Designing a minibinder against an SCP2 domain-containing protein

The target is an SCP2 domain-containing protein from the saccharomyceta fungi, and the sequence used here may be a single domain of it.

Target sequence: MPLADNDFPASKIFDVIDQGLKADPALVKKTIKSTNALVVFKLVNASKKTEAWHLDLKKTGAVGKGDKEGADITLTLSDENFANLVSGKANAQKLFMSGKLKVKGNVMKAASIENVLKAAKAKL

The site lies near the C-terminal end of that sequence, where hydrophobic side chains sit among polar groups and lysines. The binder is a three-helix protein of 68 residues.

Starting binder sequence: SLEEARERARRLGEELYDRGFGDIERLMHIVHDVRTDIERLRESGIPDEAAERRIREGLEELERIAAQ

Predicted structure:
Amino acid sequence: MPLADNDFPASKIFDVIDQGLKADPALVKKTIKSTNALVVFKLVNASKKTEAWHLDLKKTGAVGKGDKEGADITLTLSDENFANLVSGKANAQKLFMSGKLKVKGNVMKAASIENVLKAAKAKL
Amino acid sequence: SLEEARERARRLGEELYDRGFGDIERLMHIVHDVRTDIERLRESGIPDEAAERRIREGLEELERIAAQ
Repeated sequence: MPLADNDFPASKIFDVIDQGLKADPALVKKTIKSTNALVVFKLVNASKKTEAWHLDLKKTGAVGKGDKEGADITLTLSDENFANLVSGKANAQKLFMSGKLKVKGNVMKAASIENVLKAAKAKL
Repeated sequence: SLEEARERARRLGEELYDRGFGDIERLMHIVHDVRTDIERLRESGIPDEAAERRIREGLEELERIAAQ
């Protein structure tokens, strides 16, 4: 079942991440080592609807839809800003400093997470 | 108020980032700590004098940096 949600166009990147990690166990190990975090993304769309996805870059490499207990970092931003982050039109530091990216947890992990998103986009 | 502090932190964060201030990691930590304390106090509704002091000190530090 795909992770993408049509109400959140940028969420298609989660299917790319999931497929890439499932196809490459060495990449899973490397990505877990560099990120070491259970990550939750909360996206807000133009209709103010919010949905969540989780990415386990701490133990399993699993990607799923929905919130997840025990998240080390939760990133909240609009679907539009998430698309810009994934495409490289925006960066996490600017979004954070301007209040467009809300972070609960370790703010310094946002850069390694951004790298995962950009690497996945390059595979499209 | 906490809402005023939140907006002040937002404005200062954006201003300092747009100026290209050099020690961005330090600025991110100050902003993050202030925002975290604000949200915790807002969600709990419980007064916490130490948290309020940390918010004030963090905002004063951002303002001091912005005045440079």

At the outset, binder helix 2 lies across target Gln93, Phe96, Met97 and Met108, while helix 1 reaches target Asn91, Lys94 and Ser98. All structures and outcomes here come from evaluating computer-generated interfaces, and none is measured. Each trial is compared with the parent sequence, meaning the best design so far.

Trial 1 changes isoleucine 24 to valine in helix 2, and predicted binding is improved. Isoleucine touches target Gln93 and Met97, whereas the shorter valine reaches only Gln93. Binder Leu27 now meets Met97, and binder Glu14 loses its backbone hydrogen bond to that residue. The smaller side chain may let the helices settle differently around the methionine. Val24 is carried forward.

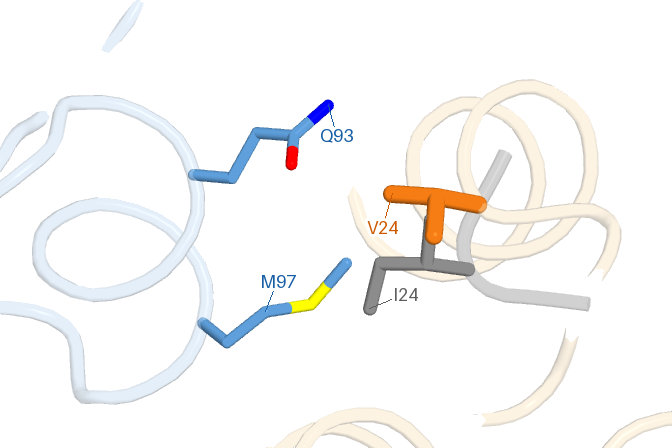
Isoleucine 24 to valine, with the old side chain in gray, the new one in orange, and target Gln93 and Met97 in blue. These views use one predicted model apiece and draw its polar contacts as dashes; a bond that most other predictions lack is treated as absent in the text.

Trial 2 changes leucine 27 to methionine in helix 2, and the modelled interface deteriorates sharply. Leucine rests against target Met97, but the variant cannot be placed reliably, so its contacts are unknown. Since both side chains are hydrophobic, leucine's compact, branched shape may be what matters. Leu27 stays.

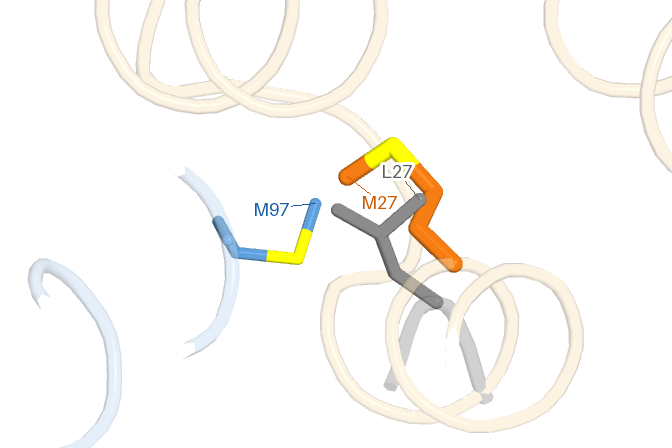
Leucine 27 to methionine, beside target Met97.

Trial 3 combines glutamate 3 to arginine, methionine 28 to phenylalanine, histidine 29 to glutamate and threonine 36 to asparagine. The set is computed to be unfavorable and is dropped. In helix 2, Phe28 keeps the methionine's contacts with target Gln93, Phe96, Met97 and Met108 and adds Val107. However, Glu29 loses the histidine's contact with target Met108, and binder His32 parts from target Val103. Positions 3 and 36 have no lasting contact in either form, which suggests, without proving, that the cost arises at 28 or 29.

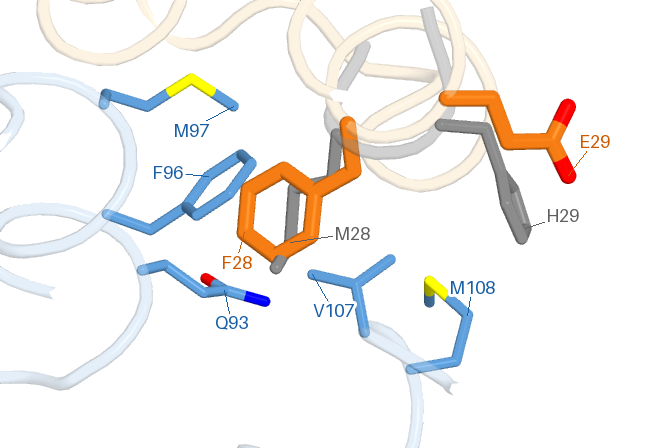
Methionine 28 to phenylalanine and histidine 29 to glutamate, with target Gln93, Phe96, Met97, Val107 and Met108.

Trial 4 changes serine 44 to threonine, and predicted binding is essentially unchanged. Neither side chain engages the target from this far end of helix 2, so the added methyl has no partner there. The parent sequence keeps serine.

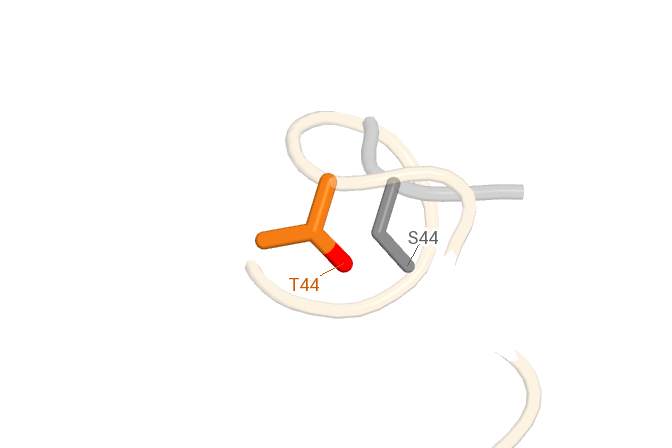
Serine 44 to threonine, with no target residue near enough to draw.

Trial 5 changes methionine 28 to phenylalanine alone, which is predicted to destabilize the complex. The ring retains target Gln93, Phe96 and Met97 but trades Met108 for Val107. Binder Tyr17 gains a hydrogen bond to target Gln93, while binder His32 loses both its contact with target Val103 and its hydrogen bond to the Gly105 backbone. Both Phe28 variants separate His32 from Val103, so a rigid ring may disturb its neighbor one helical turn away where flexible methionine does not. Met28 is retained.

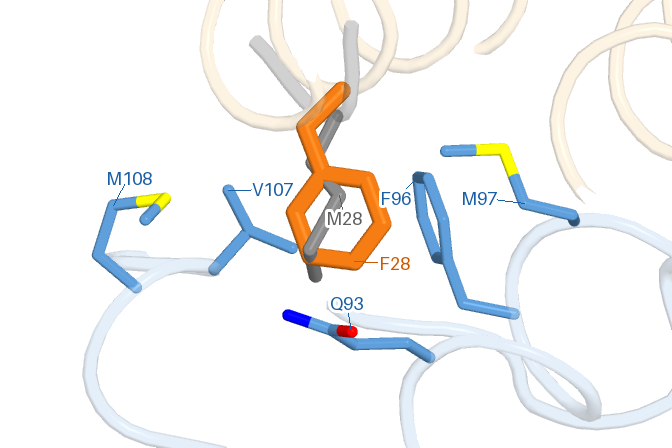
Methionine 28 to phenylalanine, among target Gln93, Phe96, Met97, Val107 and Met108.

Trial 6 changes isoleucine 65 to leucine in helix 3, and predicted binding is greatly improved. Neither residue makes a persistent contact with the target, so the interface does not explain the gain. Leucine generally suits helices better than beta-branched isoleucine and may help the binder's own packing. Leu65 joins the parent sequence.

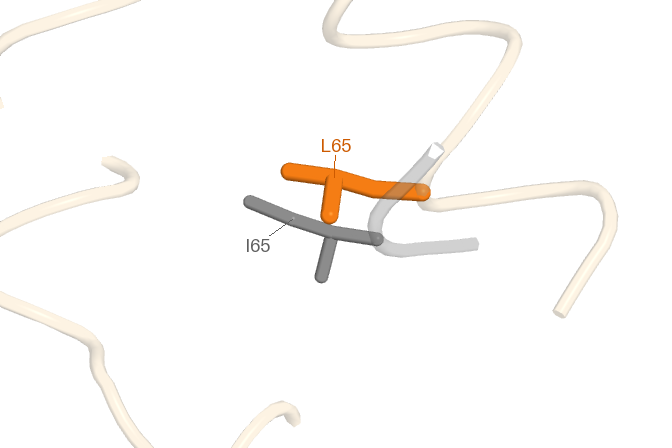
Isoleucine 65 to leucine, with no target residue within drawing distance.

Trial 7 changes aspartate 18 to glutamine, leucine 27 to tyrosine, arginine 35 to tyrosine and glutamate 43 to glutamine. Predicted binding is greatly reduced, and the set is discarded. In the parent sequence, Asp18 forms a salt bridge with target Lys94, Leu27 touches target Met97, Arg35 hydrogen-bonds to the backbone of target Phe96 and Met97, and Glu43 grazes target Lys104. The variant has no dependable bound arrangement. Neutralizing Asp18, enlarging Leu27 or removing arginine's hydrogen-bond donors could each contribute.

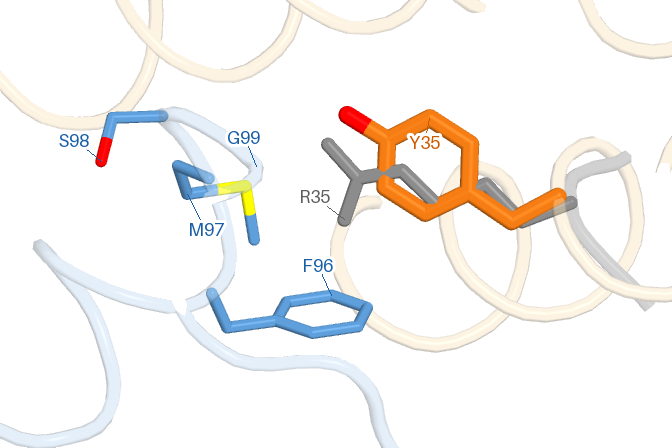
Arginine 35 to tyrosine, with target Phe96, Met97, Ser98 and Gly99.

Trial 8 changes tyrosine 17 to tryptophan, methionine 28 to valine, valine 31 to tyrosine and arginine 35 to leucine. Together they are computed to be strongly unfavorable, and none is kept. Binder Tyr17, in helix 1, hydrogen-bonds to target Asn91 and lies against Gln93, Lys94 and Met97, while binder Val31 meets target Phe96. How the variant would sit is uncertain. It adds bulk at 17 and 31, shortens the reach of 28 and removes side-chain hydrogen bonding at 35, so no single cause can be assigned.

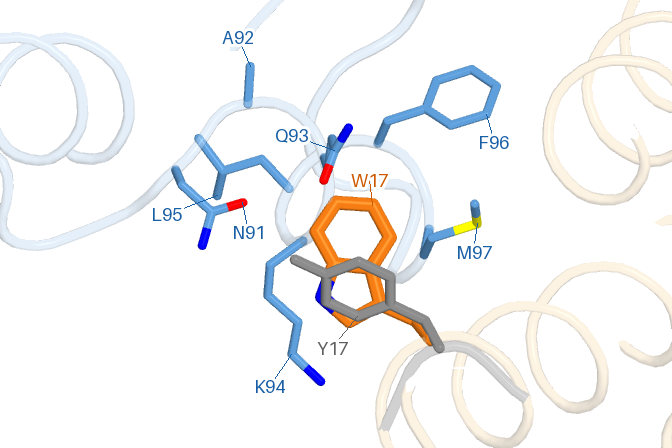
Tyrosine 17 to tryptophan, with the variant laid onto the earlier design's pose beside target Asn91 through Met97.

Trial 9 changes serine 44 to threonine again, now alongside Leu65, and the modelled interface is about as good as before. The position still makes no sustained contact with the target, and serine remains.

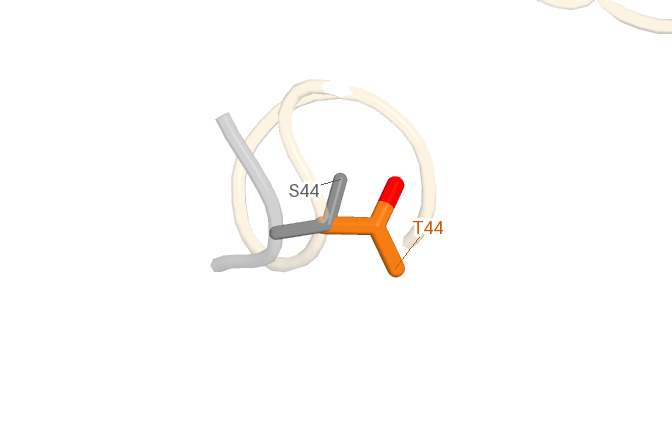
Serine 44 to threonine, with no target residue close enough to appear.

Trial 10 changes glutamate 14 to aspartate, valine 24 to methionine, leucine 27 to glycine and methionine 28 to glutamine. The combination is predicted to destabilize the complex severely and is set aside. In the parent sequence, Glu14 forms a salt bridge with target Lys94, and the other three together cover target Gln93, Phe96, Met97 and Met108. No trustworthy placement emerges for the variant. Plausibly, glycine and polar glutamine strip away hydrophobic cover while the shorter acid reaches less well, but the effects are not separated.

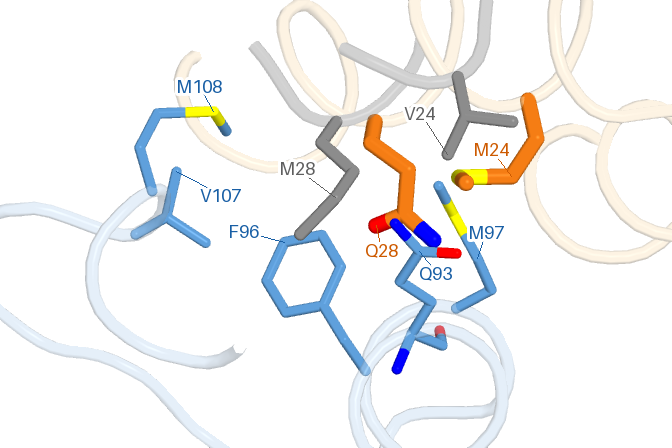
Methionine 28 to glutamine and valine 24 to methionine, overlaid on the earlier design's pose with target Gln93, Phe96, Met97, Val107 and Met108.

Trial 11 changes glutamate 14 to lysine in helix 1, and predicted binding is reduced by a large margin. Lysine still touches target Ser98, but the salt bridge to target Lys94 disappears, as does the one from binder Asp18. A positive charge here probably repels Lys94 and disrupts its pairing with the acidic face of the helix. Glu14 stays.

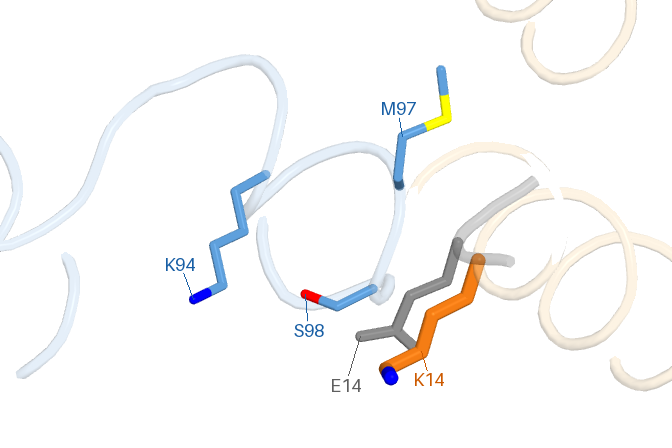
Glutamate 14 to lysine, with target Lys94, Met97 and Ser98.

Trial 12 changes glutamate 3 to alanine, arginine 6 to glutamate, glycine 22 to proline and valine 34 to isoleucine, and the modelled interface improves. None of the old residues holds a contact with the target. Of the new ones, only Glu6 in helix 1 brushes it, at Lys102, and binder Glu14 gains packing against target Lys94. Removing a positive charge near Lys102 could help, as could stiffening the loop with Pro22, but neither is isolated. All four changes are carried forward.

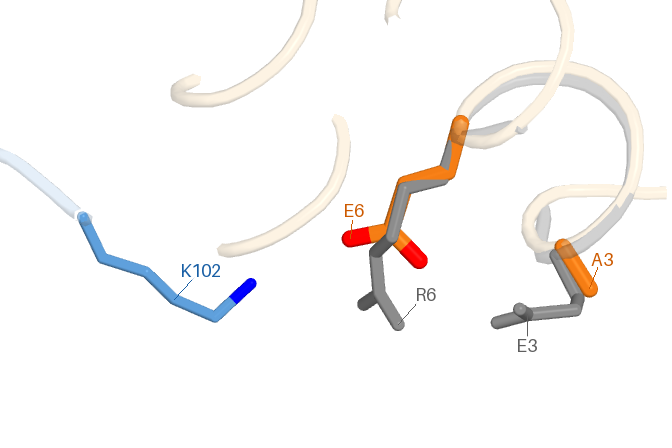
Arginine 6 to glutamate and glutamate 3 to alanine, with target Lys102.

Trial 13 changes glutamate 6 to proline and is computed to be roughly neutral. The faint contact with target Lys102 vanishes, which suggests that it contributes little to the preceding gain. The parent sequence keeps Glu6.

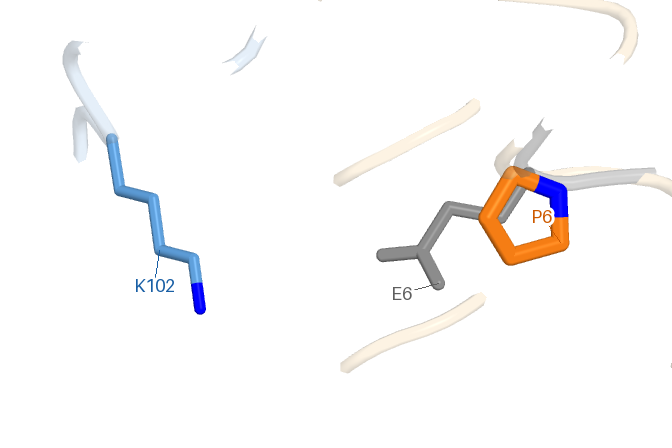
Glutamate 6 to proline, with target Lys102.

Trial 14 changes glycine 13 to valine, glutamate 25 to phenylalanine, valine 31 to tryptophan and arginine 35 to valine. The modelled interface deteriorates greatly, and the set is rejected. Beforehand, Gly13 skims target Met97, Glu25 lies against target Met108, Val31 touches target Phe96, and Arg35 bonds to the target backbone. The variant's position is unresolved, though three larger side chains could crowd the interface and valine cannot replace arginine's hydrogen bonds. Every set that replaces Arg35 fares badly, but always in company with other changes.

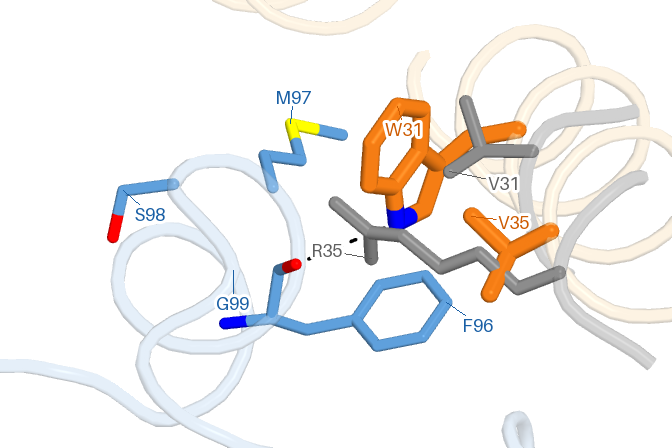
Valine 31 to tryptophan and arginine 35 to valine, with target Phe96, Met97, Ser98 and Gly99.

Trial 15 changes valine 24 to tyrosine, and predicted binding is reduced. Valine sits against target Gln93, whereas tyrosine scarcely meets it, and binder Met28 loses its own Gln93 contact. With valine also preferred over isoleucine, this position seems to suit a small side chain. Val24 remains.

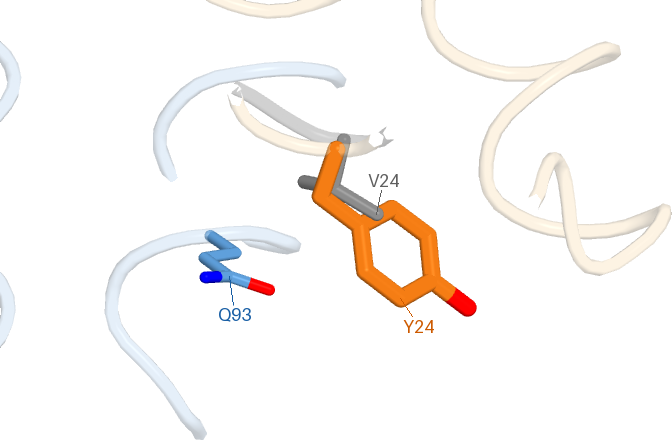
Valine 24 to tyrosine, beside target Gln93.

Trial 16 changes arginine 10 to lysine in helix 1, which is computed to be unfavorable. Both residues touch target Ser98. Binder His32 gains a contact with target Phe96, while binder Glu14 loses its packing against target Lys94. Since charge is conserved, arginine's longer, broader side chain may help position Glu14, though the contacts offer only a weak explanation. Arg10 is retained.

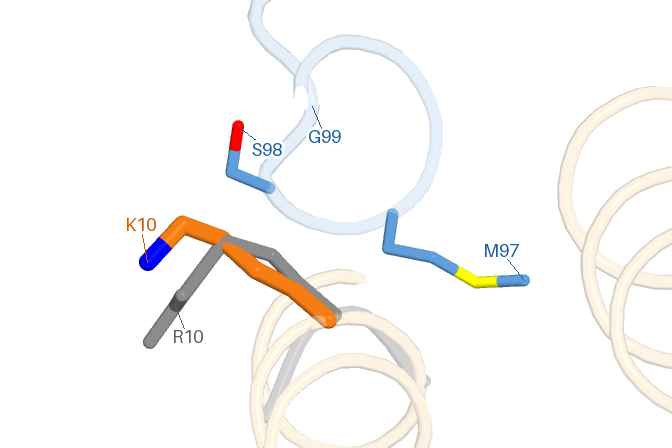
Arginine 10 to lysine, with target Met97, Ser98 and Gly99.

The best design overall comes from trial 12, and its predicted binding is greatly improved over the start, with a confidently modelled interface. It carries Ala3, Glu6, Pro22, Val24, Ile34 and Leu65.

Final binder sequence: SLAEAEERARRLGEELYDRGFPDVERLMHIVHDIRTDIERLRESGIPDEAAERRIREGLEELERLAAQ

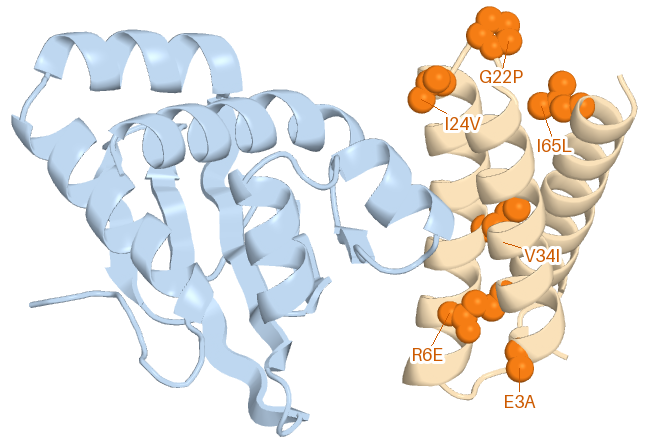
The final complex, with the target in pale blue, the binder in pale orange and the side chains that differ from the start as orange spheres.

The predictions favor a binder that covers target Gln93, Phe96, Met97 and Met108 with hydrophobic side chains of moderate size: a small valine at 24, leucine at 27, flexible methionine at 28 and valine at 31. Binder Glu25 and His29 flank target Met108. Around this patch, binder Tyr17 hydrogen-bonds to target Asn91, and binder His32 and Arg35 to the target backbone, although none of these three is tested alone. On helix 1, the models favor acids at 14 and 18 facing target Lys94, and arginine at 10 beside target Ser98. Away from the interface, they strongly prefer leucine to isoleucine at 65. They argue against aromatic rings at 24 or 28, methionine at 27, lysine at 10 or 14, and replacing several of the main contact residues at once.